The surface this nanobody covers, on a thioredoxin domain-containing protein from Pseudomonadota, is made of a helix near the C-terminus and a neighbouring stretch of strand and loop. Aromatic and aliphatic side chains lie there among charged ones.

Target sequence: MKIATTLKEIEQHINENPFALLLIKAPNCGVCTAVAQQLEALLPTYPTLSAMQANIADIPEMASYFHALTAPVVLIFYEQKEVERFARFVPLQELKVRLDFWQNLHA

Starting nanobody: QVQLQESGGGLVQPGGSLRLSCAASGSTISDYHVGWYRQAPGKQREPVAISVREDLTFYAEPVKGRFTISRDNAQNKVYLQMNSLKPEDTAVYYCWLLDRGTSRESWGQGTQVTVSS

Residues are numbered sequentially along each chain, without an antibody numbering scheme. The helix presents the target's Glu94, Val97, Arg98, Phe101, Trp102 and Leu105, and the strand and loop run from Tyr78 to Glu84. All structures and effects described here come from a computer model of the complex, and none has been measured.

Every substitution is in the binder. Each design is built on and compared with the reference, the best design so far, which at first is the starting nanobody.

## Design 1: Phe58Leu

The binder's Phe58, in CDR2, rests against the target's Tyr78, Glu79, Val83 and Trp102. With leucine in its place, the design comes out behind in the prediction and is dropped. The model finds no reliable binding arrangement. Leucine is hydrophobic too, but it probably cannot cover this patch as a broad, flat ring does.

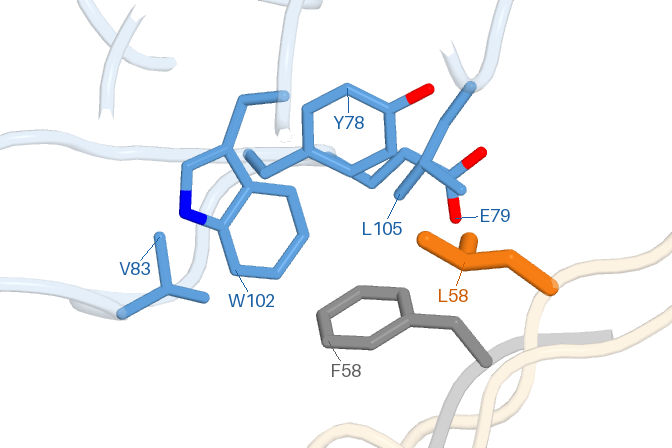
Phe58Leu beside the target's Tyr78, Glu79, Val83 and Trp102, with the old side chain gray, the new one orange and target residues blue. Only one of the repeated predictions is pictured each time, with dashes for its possible hydrogen bonds; the text counts only contacts that most of the models share.

## Design 2: Phe58Ile + Gly101Lys

Isoleucine replaces the same ring, while lysine replaces a CDR3 glycine that only grazes the target's Glu94 and Arg98. The prediction puts the pair behind the reference, again without a dependable placement. Loss of the ring is a plausible cause, although this design cannot separate the two substitutions.

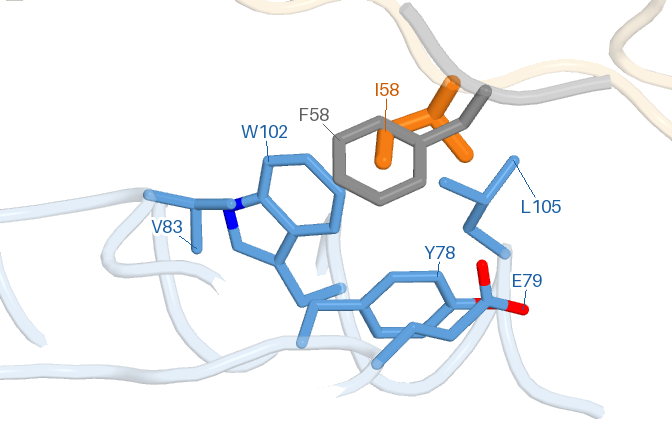
Phe58Ile with the target's Tyr78, Glu79, Val83, Trp102 and Leu105.

## Design 3: Gly101Lys

Here the binder's Gly101, at the fringe of the target's Glu94 and Arg98, changes alone. This design comes out ahead in the prediction and becomes the reference. Lysine touches those residues just as lightly as glycine did, so the contacts do not explain the gain. The result does point to Phe58Ile as the liability in design 2.

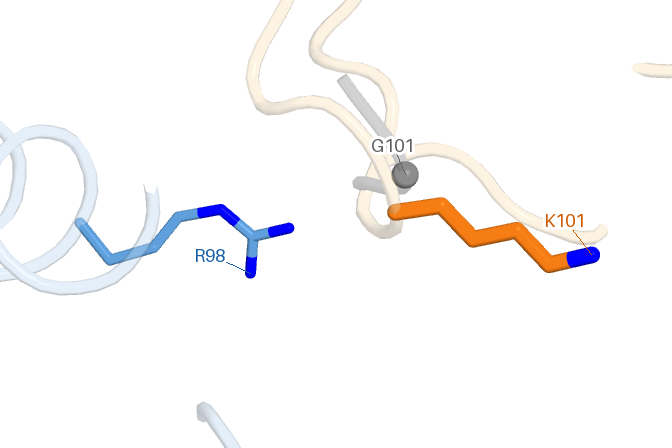
Gly101Lys near the target's Arg98.

## Design 4: Ser103Thr

Ser103, in the binder's CDR3, lies against the target's Val97 and hydrogen-bonds to Arg98. Threonine keeps the hydroxyl and adds a methyl group. The design falls far behind in the prediction and is set aside. The nanobody docks differently, with Thr103 against the target's Arg85, Phe86 and Ala87. The original site may be too tight for a branch so near the backbone.

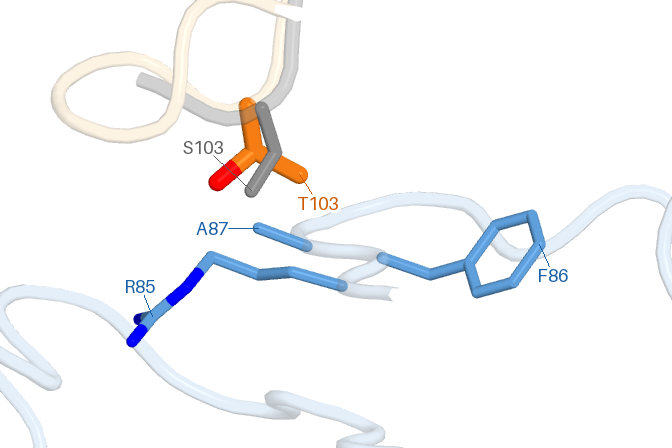
Ser103Thr with the target's Arg85, Phe86 and Ala87, the two binders superimposed.

## Design 5: Arg53His + Arg100Tyr

The binder's Arg53, in CDR2, brushes the target's Glu82, and Arg100, in CDR3, takes part in a backbone hydrogen bond with the target's Arg98. Replacing both leaves the design far behind in the prediction, so both arginines stay. No trustworthy complex emerges. Two positive charges are gone, and a rigid ring at position 100 might disturb the loop, but neither substitution can be singled out.

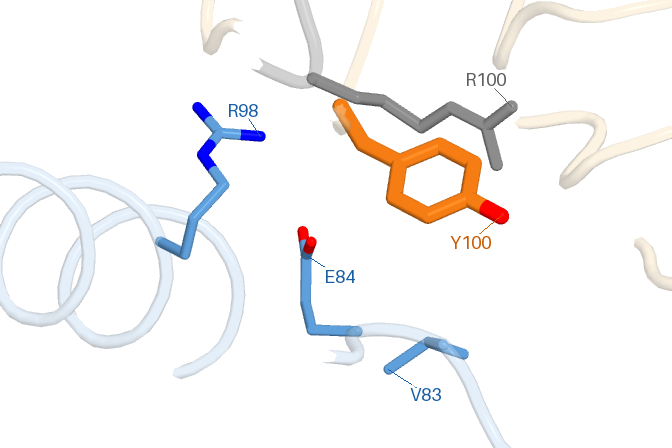
Arg100Tyr alongside the target's Val83, Glu84 and Arg98.

## Design 6: Val52Tyr + Phe58His

The binder's Val52 and Phe58, both in CDR2, share contact with the target's Val83 and Trp102, and Phe58 also reaches Tyr78 and Glu79. The reference stands, as this pair comes out far behind in the prediction. The model cannot settle on a position for the binder. Tyrosine may crowd the space that valine fills, and histidine offers a smaller, more polar ring to a largely nonpolar patch.

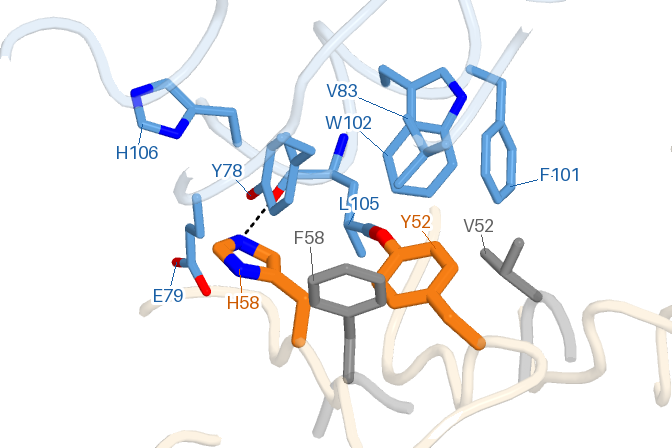
Val52Tyr + Phe58His with the target's Tyr78, Glu79, Val83, Phe101 and Trp102.

## Design 7: Leu56Tyr + Trp96Val

In the binder, Leu56 of CDR2 leans on the target's Lys81, and Trp96 of CDR3 on the target's Phe101. The design comes out behind in the prediction and is not kept.

Tyr56 still meets Lys81, but Val96 makes no lasting contact. The binder's His33, Pro47 and Phe58 pick up contacts with the target's Phe101, Asn104 and Leu105, respectively. These apparently do not make up for losing the large tryptophan ring, though Tyr56 may share responsibility.

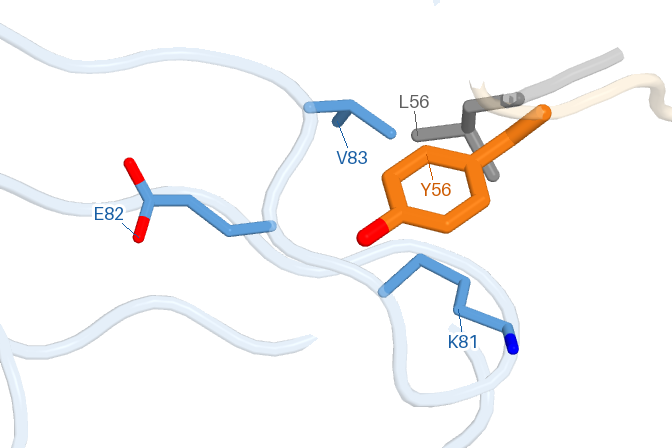
Leu56Tyr next to the target's Lys81, Glu82 and Val83.

## Design 8: Phe58Ile + Lys101Tyr

This design exchanges the binder's Phe58, on the patch around the target's Val83 and Trp102, and its Lys101, which skims the target's Glu94 and Arg98. In the prediction it lands far behind, with no convincing docking, and is discarded. It gives up both the ring and the lysine favoured earlier, so it says little about tyrosine itself.

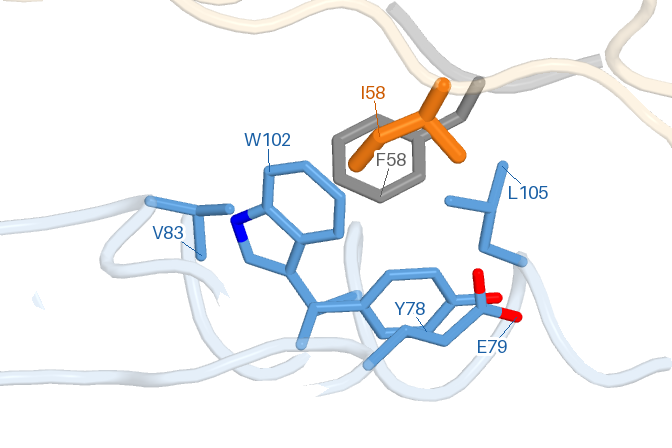
Phe58Ile against the target's Tyr78, Glu79, Val83 and Trp102.

## Design 9: Phe58Ser + Arg100Trp

Serine takes over from the binder's ring between the target's Tyr78 and Trp102, and tryptophan from the arginine linked to the target's Arg98 by a backbone hydrogen bond. The result is far behind in the prediction and is not retained. The binder's placement is uncertain. Serine would leave much of the hydrophobic patch uncovered, while the bulk of tryptophan could be a separate problem.

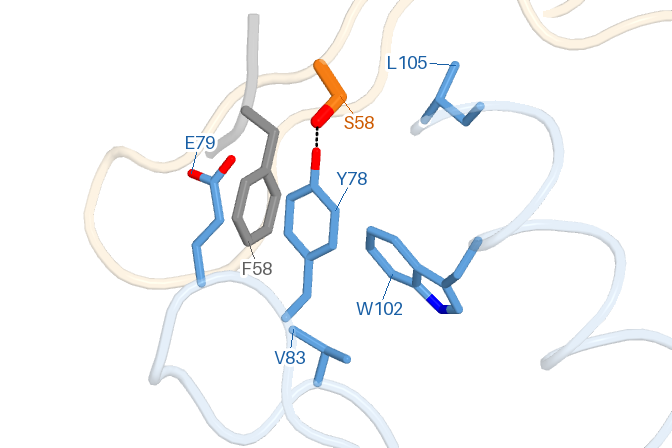
Phe58Ser facing the target's Tyr78, Glu79, Val83 and Trp102.

## Design 10: Phe58Leu

Leucine again replaces the ring that touches the target's Tyr78, Glu79, Val83 and Trp102, now in a binder carrying Lys101. It comes out far behind in the prediction, and phenylalanine stays. Once more there is no reliable arrangement, which suggests that the lysine in CDR3 cannot compensate for poorer packing in CDR2.

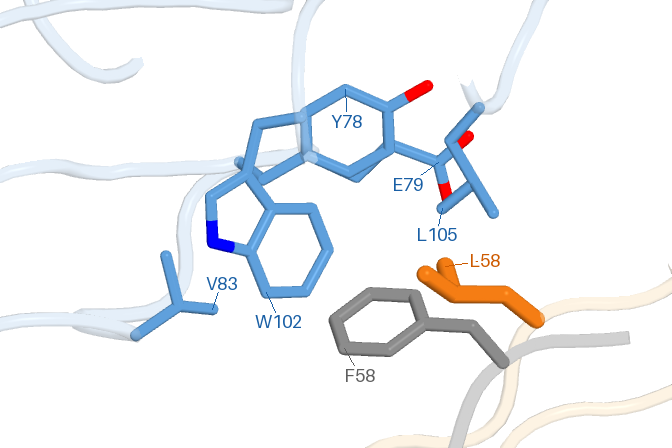
Phe58Leu among the target's Tyr78, Glu79, Val83, Trp102 and Leu105.

## Design 11: Leu56Ile + Ser103Arg

The binder's Leu56 contacts the target's Lys81, while Ser103 sits on the target's Val97 and hydrogen-bonds to Arg98. The prediction places this design far behind, leaving the reference unchanged. It yields no credible complex. Arginine would bring bulk and positive charge close to Arg98, making it the likelier culprit, but the altered branching at position 56 is not tested alone.

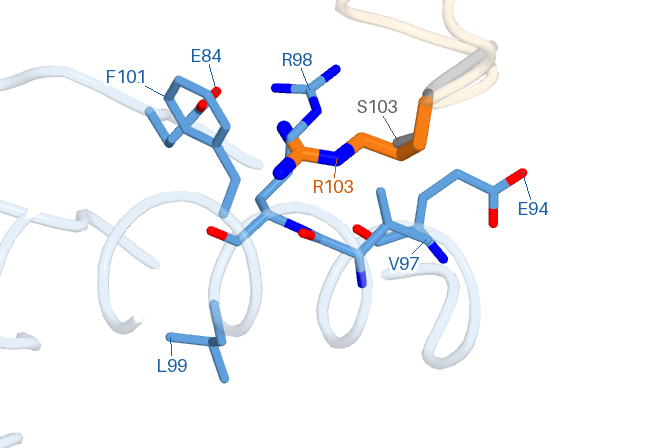
Ser103Arg, overlaid on the reference complex, with the target's Glu94, Val97, Arg98 and Phe101.

## Design 12: Arg100Lys + Ser103Gly

Both of these CDR3 residues engage the target's Arg98, Arg100 through a backbone hydrogen bond and Ser103 through a hydrogen bond of its own. Ser103 also touches the target's Val97. Together the substitutions come out ahead in the prediction and enter the reference.

Lys100 lies against Arg98 despite their like charges, and Gly103 only grazes Val97. The binder's His33 and Leu98 now reach the target's Phe101, and Leu56 reaches Val83. Slimmer side chains may let the binder settle more closely, offsetting the lost hydrogen bonds, although the gain belongs to the pair.

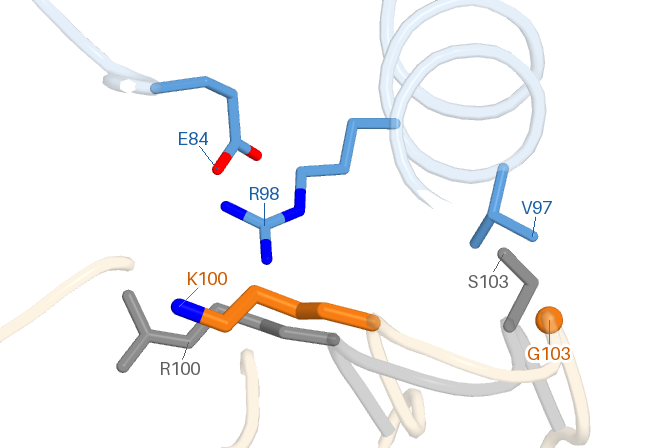
Arg100Lys + Ser103Gly with the target's Glu84, Val97 and Arg98, the two binders superimposed.

## Design 13: His33Arg + Phe58Tyr

His33, in the binder's CDR1, hydrogen-bonds to the target's Glu84 and touches the target's Phe101. Phe58 still occupies the patch between Tyr78 and Trp102. Far behind in the prediction, the design is abandoned, and its binding geometry is unresolved. Arginine could pair with glutamate in principle but may be too long here, and tyrosine's hydroxyl may not fit where phenylalanine does.

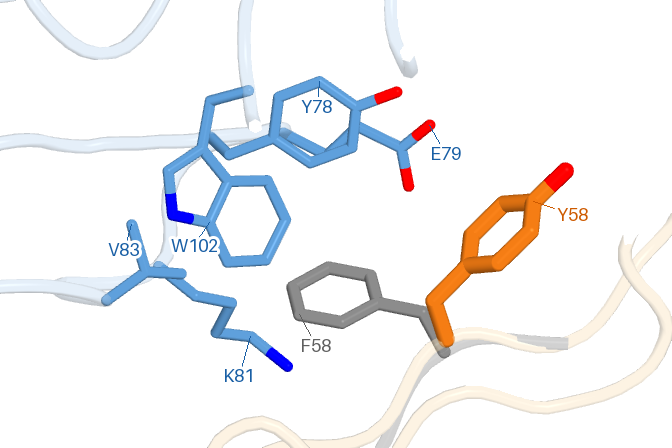
Phe58Tyr, overlaid on the reference complex, with the target's Tyr78, Glu79, Lys81, Val83 and Trp102.

## Design 14: His33Thr + Phe58Tyr

Tyrosine at the binder's position 58 is now paired with threonine in place of the histidine that contacts the target's Glu84 and Phe101. This combination also comes out far behind in the prediction and is dropped.

The binder adopts another orientation. Thr33 merely brushes the target's Val83, while Tyr58 keeps Tyr78 and Trp102 but trades Glu79 and Val83 for Phe101 and Leu105. Threonine is probably too short to reach Glu84, though either substitution could drive the move.

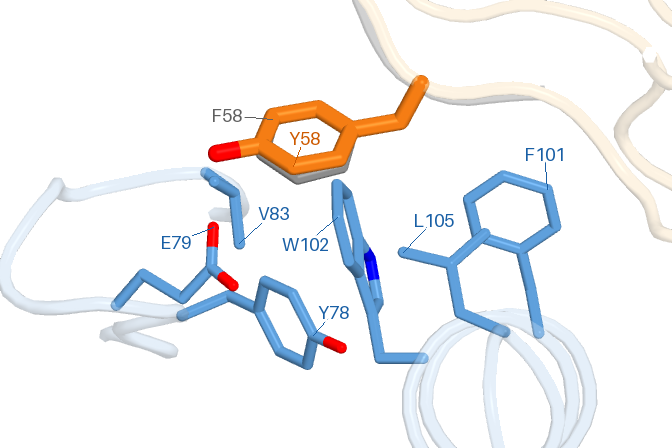
Phe58Tyr with the target's Tyr78, Phe101, Trp102 and Leu105, the two binders superimposed.

## Design 15: His33Phe + Leu56Gly

The binder's His33 spans the target's Glu84 and Phe101, and Leu56 covers the target's Lys81 and Val83. The prediction leaves this design far behind, with no well-defined complex, and the reference holds. Phenylalanine keeps a ring but cannot hydrogen-bond to Glu84, and glycine removes the side chain lying on the strand. Either loss could account for the result.

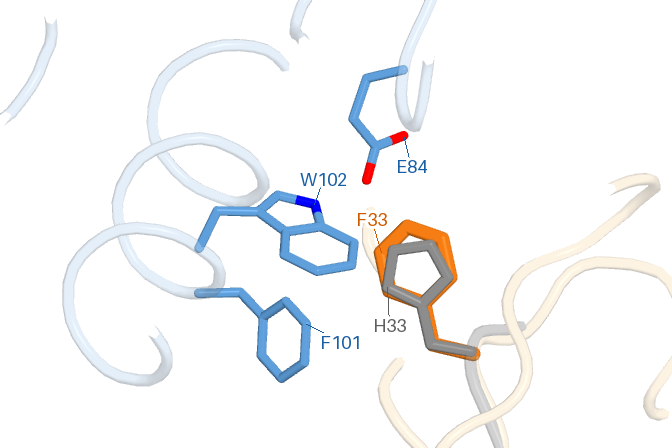
His33Phe, overlaid on the reference complex, with the target's Glu84, Phe101 and Trp102.

## Design 16: Thr57Ser

Thr57 lies between the binder's Leu56 and Phe58 but has no persistent contact with the target. Removing its methyl group brings the design out ahead in the prediction, and it becomes the reference. Ser57 makes no persistent contact either, so the contacts offer no explanation. An indirect effect on the shape of CDR2 is possible.

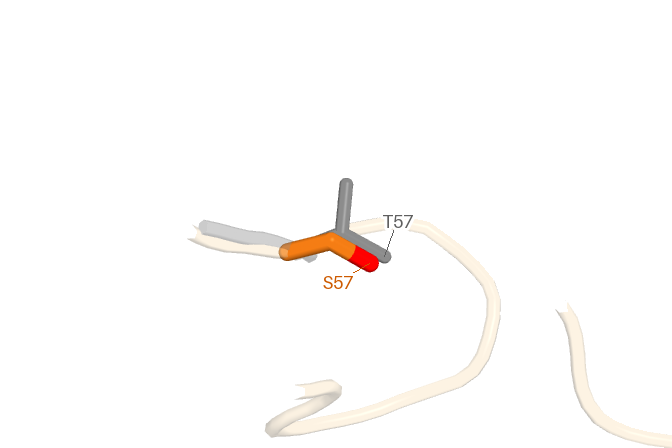
Thr57Ser, with no target residue close enough to be drawn.

## Design 17: Ile50Val + Gly103Ser

In this reference, the binder's Ile50, in CDR2, only lightly touches the target's Phe101 and Leu105, and Gly103 grazes Val97. The design comes out ahead in the prediction, and both substitutions are kept.

The binder shifts on the target. Val50 sits against Phe101 and Trp102, while the restored Ser103 contacts Glu94 and Val97 and hydrogen-bonds to Arg98. The binder's Tyr37 and Pro47 take up contact with the target's Phe101 as His33 and Leu98 release it. His33 presses against Glu84, and the binder's Arg53 loses a hydrogen bond to the backbone of the target's Glu82. The shorter valine may let the helix seat differently, but its effect cannot be separated from that of serine.

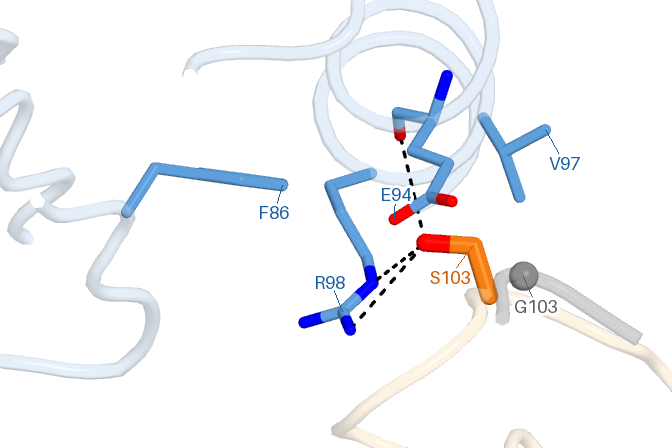
Gly103Ser with the target's Phe86, Glu94, Val97 and Arg98, the two binders superimposed.

## What the target asks of a binder

Design 17 is the best overall. It carries Ile50Val + Thr57Ser + Arg100Lys + Gly101Lys and comes out far ahead of the starting nanobody in the prediction, with a confidently modelled interface.

Final nanobody: QVQLQESGGGLVQPGGSLRLSCAASGSTISDYHVGWYRQAPGKQREPVAVSVREDLSFYAEPVKGRFTISRDNAQNKVYLQMNSLKPEDTAVYYCWLLDKKTSRESWGQGTQVTVSS

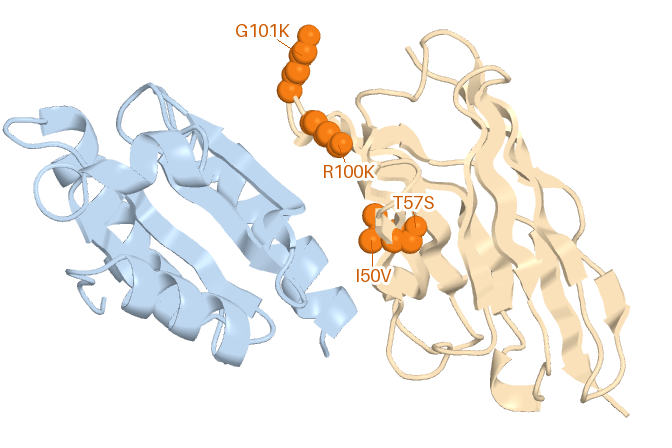
The whole final complex, with the target pale blue, the binder pale orange and the side chains that differ from the start as orange spheres.

The predictions favour close hydrophobic cover for the target's Tyr78, Val83, Phe101 and Trp102. The clearest preference is for phenylalanine at binder position 58, where every design with a replacement falls behind, although only leucine is tested alone. Compact valines at binder positions 50 and 52 meet Trp102, and Leu56 lies on the target's Lys81. The binder's Tyr37, Pro47, Val50 and Trp96 surround the target's Phe101, with Pro47 also reaching Asn104 and Leu105.

Polar contacts complete the modelled interface. The binder's His33 hydrogen-bonds to the target's Glu84, and its framework Lys64 forms a salt bridge with Glu79. The target's Arg98 is met by the binder's Leu98, a backbone hydrogen bond with Lys100, and Ser103. Position 103 appears to need a small residue, serine or glycine. Lysine at binder position 101 and serine at 57 are each favoured, for reasons the contacts do not reveal.

The predictions argue most directly against giving up the binder's Phe58 ring or adding a branch at position 103. On the weaker evidence of paired substitutions, they also discourage replacing His33, shrinking Trp96, removing the side chain at 56, and placing bulky residues at 52 or 103 or aromatic ones at 100.